The starting design is a nanobody modelled against a type II toxin-antitoxin system RelE/ParE family toxin. Its binding outcomes are judged from predicted interfaces, so structures and results alike are computed rather than measured.

Target: MFTVMLHVDVASELASLPPTVRAKMIRLIDKLKINATALREPDSKPLGAGLFEIRTMGTEPGRGLYVYQKGKTIYLLRVFIKKTQKTPKQEMMLAFERLEEMLNEQEN

Starting nanobody: QVQLVESGGGLVQAGGSLRLSCAASGFTVSTYNNAWFRRAPGKEREFVAAIIASGGGKFYTDSVKGRFTISRDHAKNTVSLQMNSLRPEDTAVYYCATGSTSSLELYWGQGTRVTVSA

Folding the sequences together gives this model.
């Protein structure tokens, strides 16, 4: 089983999702907790640099950006609604910034 | 206005090195996140490396980790990508990009072509 840790802004991002998208996203997060390495396309896709994307289906699909850490820990860094098939490059940059913040907090 | 100009691309044999440079104007490189992306023929742009404004943390795609180093020079207001142990698979147009968390879009340079021959 994996521990999923949320960046401080992710809780509000989840709450802001439309209810149906939020329910699907929570189910995917639960799958990550149970066995993250069993997830594969379409539910999870690697983006490079250790960054992965969980994906919901539908007319306004939700996305969650995450990374693996030591000790079967996952940092969930960003949750958003995707308007196109490709993840906007700025979302990757935001996820890296949040990862740096979480890593610096662990060093405290 | 934000402008980014890449340079340093060229033709190099496999195993060789190149240093790409990205000259920035209209902002200070230390205040924005900076990244390199690349586009191989027939493919989409893919992430290569980033350096984060606040902590200076560096992130690399797996295929370049250990071979490429991103850096910034505050005095020259530039971002650089040192590319060592180049492989033919590294052949692409390399783009410099910048943005902050408050920005909805990245600013892009024009790109510089890197060709690695076998």
């Amino acid at each position: 089983m994996f521990t999923v840790m949320l960046h401080v802004d992710v809780a509000s991002e989840l709450a802001s999702l439309p209810p149906t998208v939020r329910a699907k996203m929570i189910r995917l997060i639960d799958k990550l907790k149970i066995n993250a390495t069993a997830l594969r396309e379409p539910d999870s896709k690697p983006l490079g640099a250790g960054l992965f994307e969980i994906r919901t289906m539908g007319t306004e699909p939700g996305r969650g950006l995450y990374v693996y850490q030591k000790g079967k820990t996952i940092y969930l860094l960003r949750v958003f609604i995707k308007k196109t098939q490709k993840t906007p490059k700025q979302e990757m940059m935001l996820a890296f910034e949040r990862l740096e913040e979480m890593l610096n907090e662990q060093e405290n | 206005q934000v402008q980014l100009v890449e340079s340093g691309g060229g033709l190099v044999q496999a195993g060789g090195s190149l240093r790409l440079s990205c000259a920035a104007s209209g902002f200070t490189v230390s205040t924005y996140n900076n990244a390199w992306f690349r586009r191989a023929p027939g493919k989409e742009r893919e992430f290569v490396a980033a350096i984060i404004a606040s902590g200076g943390g560096k992130f690399y795609t797996d295929s370049v980790k250990g071979r490429f180093t991103i850096s910034r020079d505050h005095a020259k207001n530039t971002v650089s990508l040192q590319m060592n142990s180049l492989r033919p698979e590294d052949t692409a147009v390399y783009y410099c990009a910048t943005g902050s968390t408050s920005s909805l879009e990245l600013y892009w340079g024009q790109g510089t072509r890197v060709t690695v021959s076998a």

Residues are numbered sequentially along each chain, not by an antibody scheme. The nanobody lies mainly along one target helix, from K89 to E100. At one end, framework residues F37, R45 and W108 meet the target's K89, while L106 in CDR3 rests against target K89 and Q90. In the middle, binder A35 and A50 cover target M93, and binder F47, I52 and F59 surround target F96. At the far end, CDR2 residues S54, G55, G56 and G57 hydrogen-bond to target E100, the glycines doing so through backbone bonds. Every swap below is in the nanobody and is made on the current lead, the best design so far.

Trial 1 makes the CDR2 swap G57→K, and computed binding goes down. Glycine supplies a backbone hydrogen bond to target E100, whereas the lysine variant cannot be placed reliably on the target. A positive charge beside a glutamate looks attractive, but a long side chain may disturb a loop that already holds the acid.

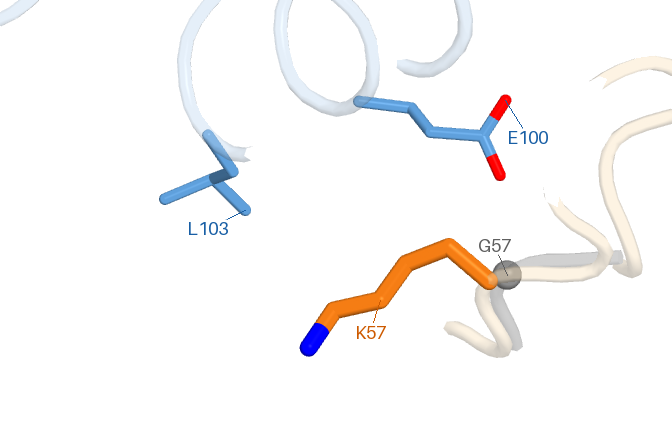
G57→K is shown with target E100 and L103, with the old side chain in gray, the new one in orange and target residues in blue. In every panel, a dashed line is a polar contact in that particular model; only those that persist from model to model count as bonds in the text.

Trial 2 pairs N33→S in CDR1 with G57→S, and the design ranks higher. N33 only grazes target M93 and E97, but S33 hydrogen-bonds to E97. S57 keeps the backbone bond to target E100 and adds another hydrogen bond and some packing there. Small hydroxyl groups suit carboxylates, and either serine could account for the gain. Both enter the current lead.

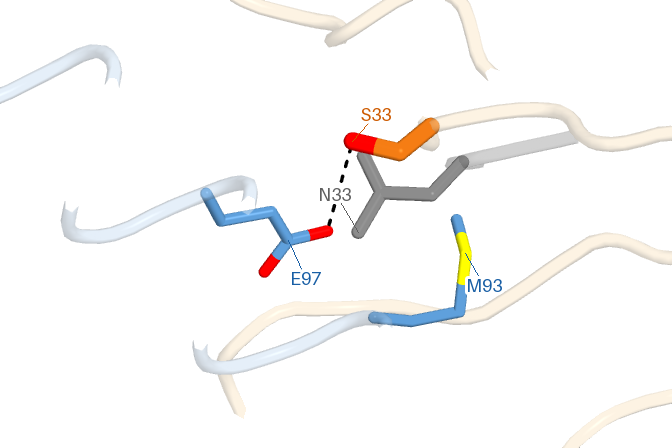
N33→S is shown with target M93 and E97.

In trial 3, A35→Y, G55→K and S57→H together are predicted to be very damaging. The old residues touch target M93 from position 35 and bond to target E100 from 55 and 57; the variant has no dependable binding position. Three small residues grow at once, so crowding is plausible, though its source is unresolved.

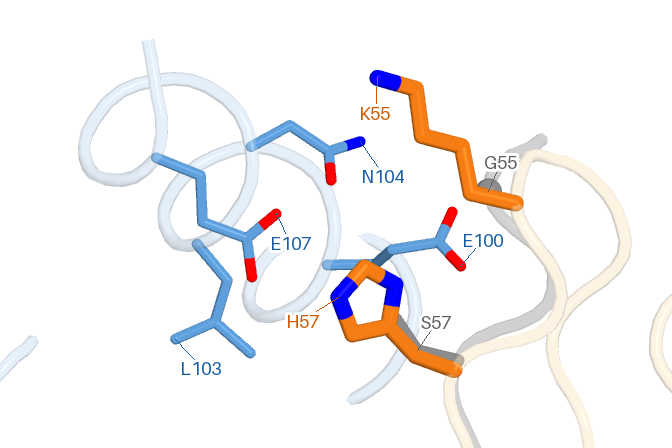
S57→H and G55→K are shown with target E100, L103, N104 and E107.

Trial 4 combines S57→R with the CDR3 swaps L104→R and L106→S, and computed binding drops sharply. In the current lead, S57 bonds to target E100, L104 leans on target L94, and L106 covers target K89 and Q90. No convincing complex emerges afterwards, perhaps because both ends of the interface are disturbed together.

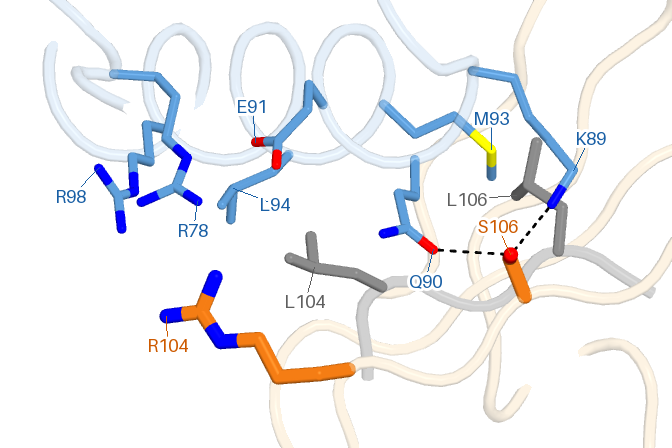
L104→R and L106→S are shown with target R78, K89, Q90, E91, M93, L94 and R98.

Trial 5 tests N34→D in CDR1, and the predicted effect is neutral. Both residues merely brush target M93, so the new charge probably has little to interact with across the interface. The current lead keeps N34.

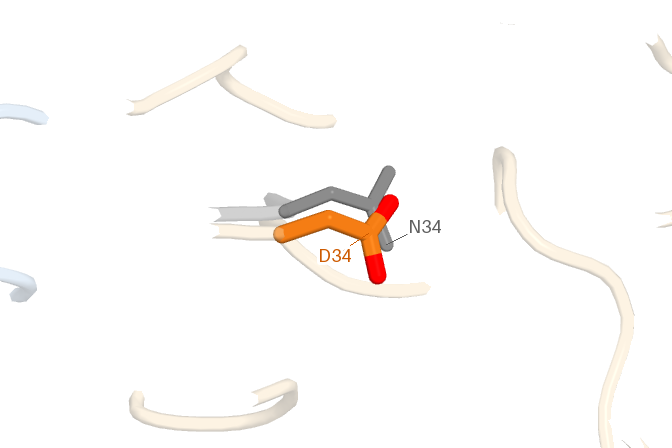
N34→D is shown with no target residue close enough to draw.

Trial 6 makes G99→F in CDR3, and computed binding goes up by a large margin. Glycine hardly reaches target E97, while phenylalanine lies against target Q90, M93 and L94. The ring appears to fill unused space over the helix, covering nonpolar methionine and leucine surface. As the only swap, it earns the credit, and F99 joins the current lead.

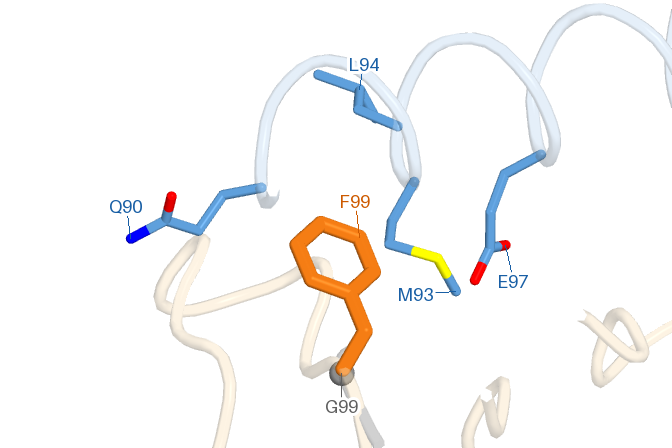
G99→F is shown with target Q90, M93, L94 and E97.

With S33→K, I52→H and G55→H, trial 7 ranks far lower. It replaces the serine bonded to target E97, the isoleucine set against target F96, E97 and E100, and a glycine bonded to E100. The variant's placement is too uncertain to reveal new contacts. The nearby acids do not seem to guarantee a home for larger, potentially positive residues.

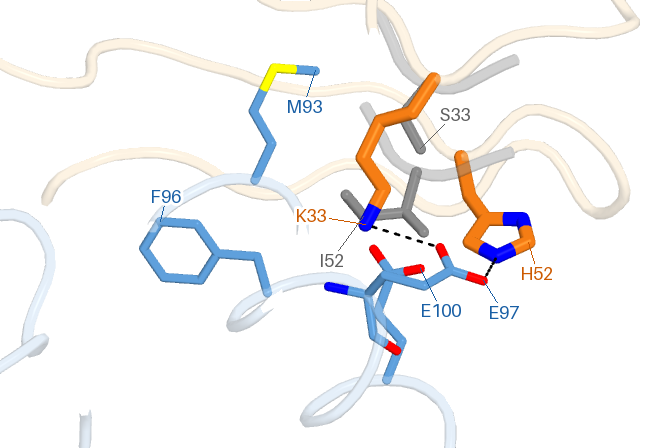
I52→H and S33→K are shown with target M93, F96, E97 and E100.

Trial 8 brings A50→W and I52→K into CDR2, and the predicted effect is strongly negative. A50 sits against target M93 and I52 against target F96, E97 and E100, but the variant finds no clear fit. Tryptophan may be too large for the space, or lysine may be a poor neighbor for the target's aromatic ring.

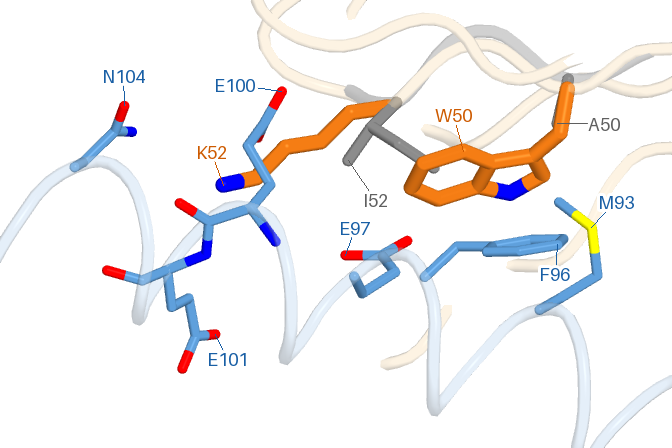
I52→K and A50→W are laid onto the earlier design's pose, with target M93, F96, E97, E100, E101 and N104.

Trial 9 tests L106→R alone, which is predicted to be very damaging. Leucine packs against target K89 and Q90; arginine keeps Q90 but trades K89 for packing and a hydrogen bond with target T87. Binder L104 also shifts, leaving target L94 for contact with K86 and a backbone bond to Q90. The new polar contacts apparently fail to repay the lost packing along the helix.

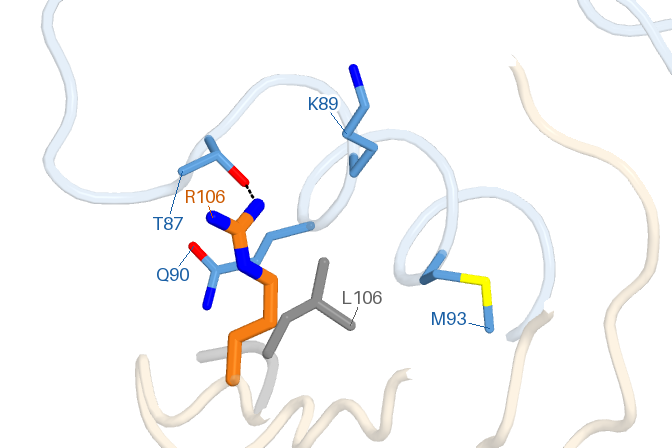
L106→R is shown with target T87, K89, Q90 and M93.

Trial 10 combines S54→G, S57→T and F99→Y, and computed binding stays about level. T57 makes the same kinds of contact with target E100 as serine, and Y99 keeps the ring's contacts while reaching target E97, against which binder S33 now packs too. Meanwhile, binder positions 54 and 55 lose their bonds to E100, and T101 and L104 lose their packing on target E97 and L94. Gains and losses may cancel, and none of these swaps is kept.

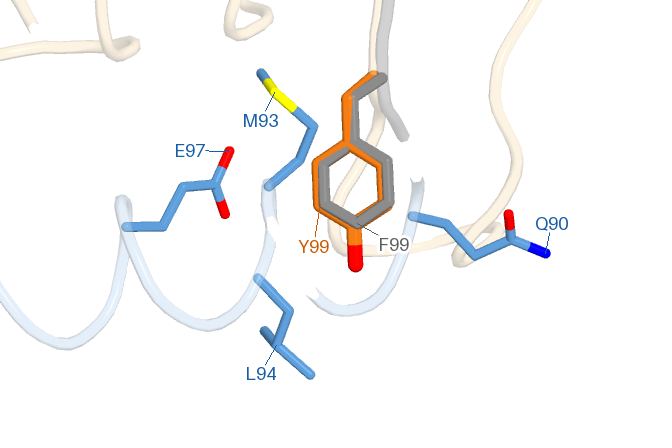
F99→Y is shown with target Q90, M93, L94 and E97.

Trial 11 makes the CDR2 swaps I52→A and F59→W, and the design ranks much lower. Both old residues press on target F96, with I52 also meeting target E97 and E100, and F59 meeting target L99. The variant yields no trustworthy arrangement. Shrinking one side chain could leave a hole, and enlarging the other could strain the fit.

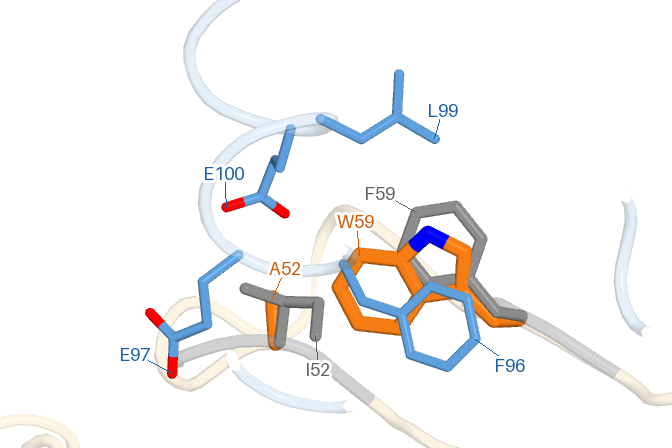
F59→W and I52→A are laid onto the earlier design's pose, with target F96, E97, L99 and E100.

In trial 12, N34→T, T101→S and L104→G are predicted to be advantageous. Position 34 still only skims target M93. In CDR3, S101 has less contact with target E97 than threonine does, and G104 gives up target L94 for a faint touch on Q90. The contacts do not explain this gain. All three swaps pass into the current lead.

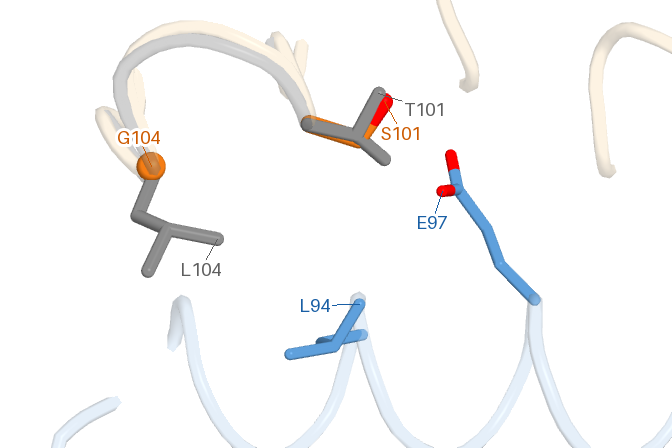
L104→G and T101→S are shown with target L94 and E97.

Trial 13 pairs S33→H with S57→K, and computed binding falls steeply. The serines hydrogen-bond to target E97 and E100 respectively, and with their replacements the nanobody has no well-defined position. Lysine at 57 is already unfavorable in trial 1, so the histidine's share of the loss is unknown.

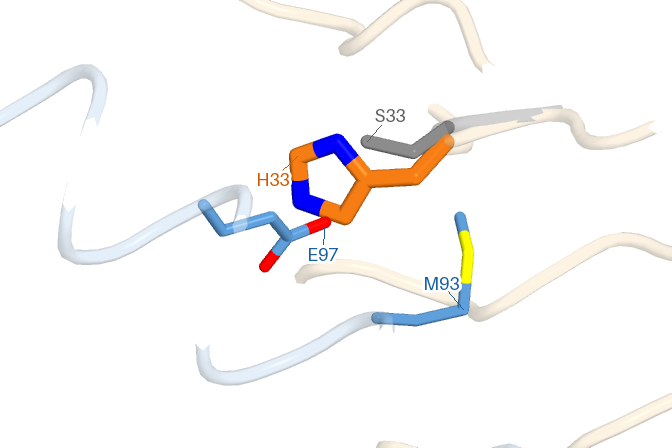
S33→H is laid onto the earlier design's pose, with target M93 and E97.

Trial 14 changes only G55→D, with a strongly negative predicted effect. Glycine makes a backbone bond to target E100, while the aspartate variant cannot be positioned with confidence. Repulsion between the two acids is one likely cause. Another is that this loop needs a backbone shape that glycine adopts more easily than other residues.

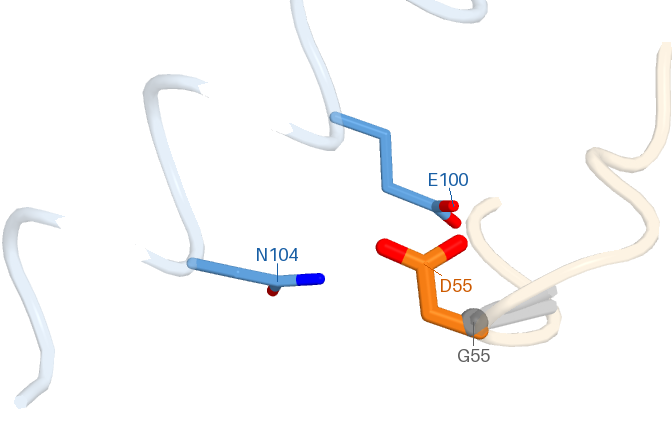
G55→D is laid onto the earlier design's pose, with target E100 and N104.

Trial 15 tries S33→N, G55→N and S57→T, and it ranks far lower. The old residues bond to target E97 and E100; the new contacts cannot be read reliably. N33 is compatible with the starting complex and T57 with that of trial 10, so suspicion falls on position 55, even without a charge there.

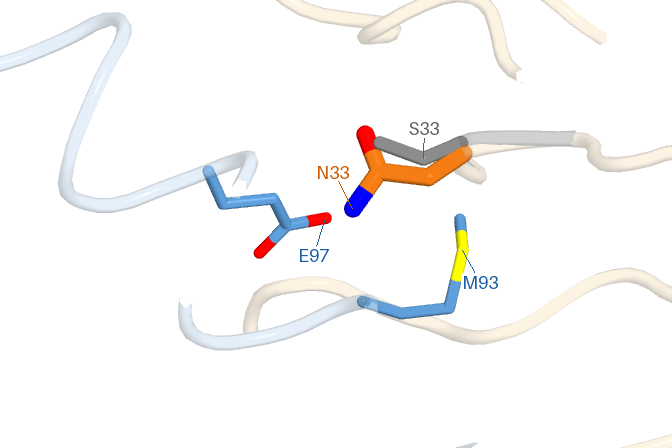
S33→N is laid onto the earlier design's pose, with target M93 and E97.

Trial 16 combines A50→M, G55→N and G104→S, and computed binding goes down a long way. M50 extends beyond target M93 to F96 and E97, and binder F37 and R45 gain contacts with target M93 and K89. S104 loses the faint touch on target Q90. N55 bonds to and packs against target E100, but that acid loses its bond to binder S54 and its backbone bonds to G56 and S57. Disruption of this network may outweigh the added packing, although no swap is isolated.

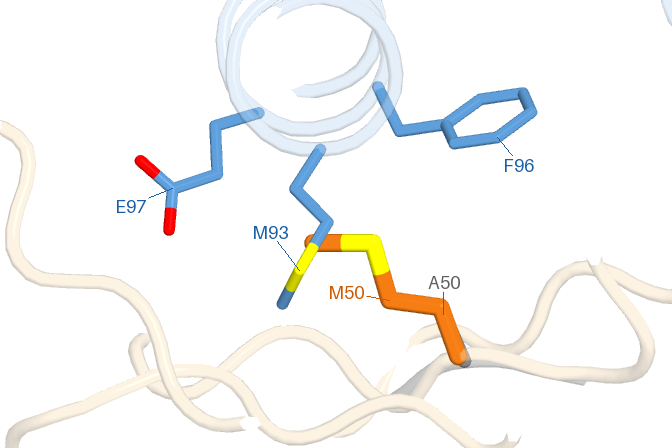
A50→M is shown with target M93, F96 and E97.

In trial 17, F59→W and G104→S have a negative predicted effect. Tryptophan keeps phenylalanine's contacts with target F96 and L99 and adds target L103, while position 104 still just grazes target Q90. These contacts offer no clear reason for the decline.

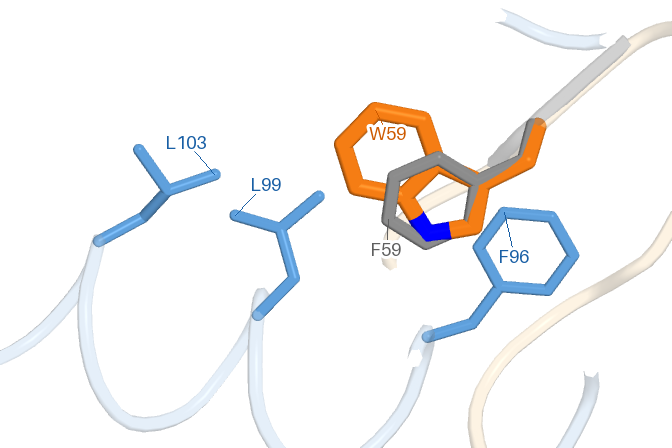
F59→W is shown with target F96, L99 and L103.

Trial 18 makes F99→S, and the design ranks lower. In the current lead the ring spans target Q90, M93, L94 and E97, whereas serine barely reaches E97. This mirrors trial 6 and supports the idea that covering this part of the helix matters. F99 stays.

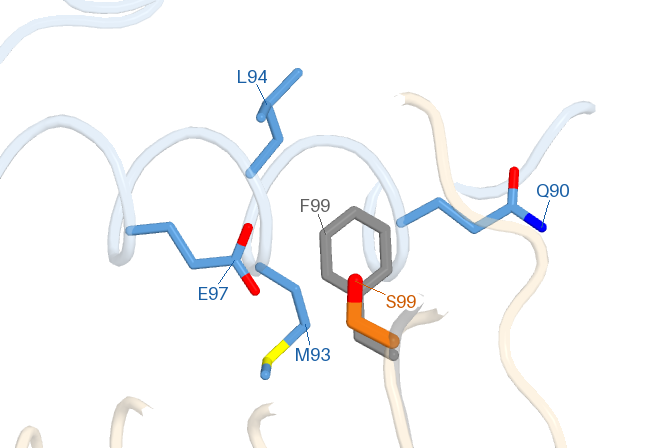
F99→S is shown with target Q90, M93, L94 and E97.

The best design overall is the one from trial 12, carrying N33→S, N34→T, G57→S, G99→F, T101→S and L104→G. It ranks far above the start in computed binding, and its interface is predicted with moderate confidence. That model also shows a salt bridge between the nanobody's framework E44 and target K86.

Final nanobody: QVQLVESGGGLVQAGGSLRLSCAASGFTVSTYSTAWFRRAPGKEREFVAAIIASGGSKFYTDSVKGRFTISRDHAKNTVSLQMNSLRPEDTAVYYCATFSSSSGELYWGQGTRVTVSA

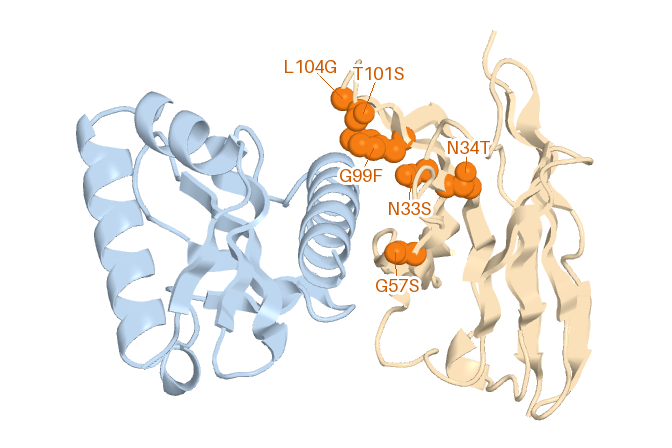
The whole final complex is shown with the target in pale blue, the binder in pale orange and side chains that differ from the start as orange spheres.

Against this target, the predictions favor a binder that covers the helix's nonpolar surface and meets its acids with small polar residues. The clearest gain comes from an aromatic ring at binder position 99, over target Q90, M93 and L94; phenylalanine has direct support, and tyrosine is tolerated in one combination. Binder F47, I52 and F59 enclose target F96, small alanines at 35 and 50 sit against target M93, and F37, L106 and W108 hold target K89. For the acids, the favored arrangement is serine at binder position 33 beside target E97, and the compact S54, G55, G56, S57 loop around target E100. Small residues at binder positions 101 and 104 are favored only as a set with T34.

The predictions argue against lysine at binder position 57, arginine at 106 and serine at 99. They also argue for keeping G55, since every variant that replaces it ranks far lower. Enlarging binder positions 35, 50 or 59, placing lysine or histidine at 33, and replacing I52 all look risky, though that evidence comes only from combined swaps. Extra contacts are not enough to raise computed binding, especially when they come at the expense of the packing along the helix or the hydrogen bonds around target E100.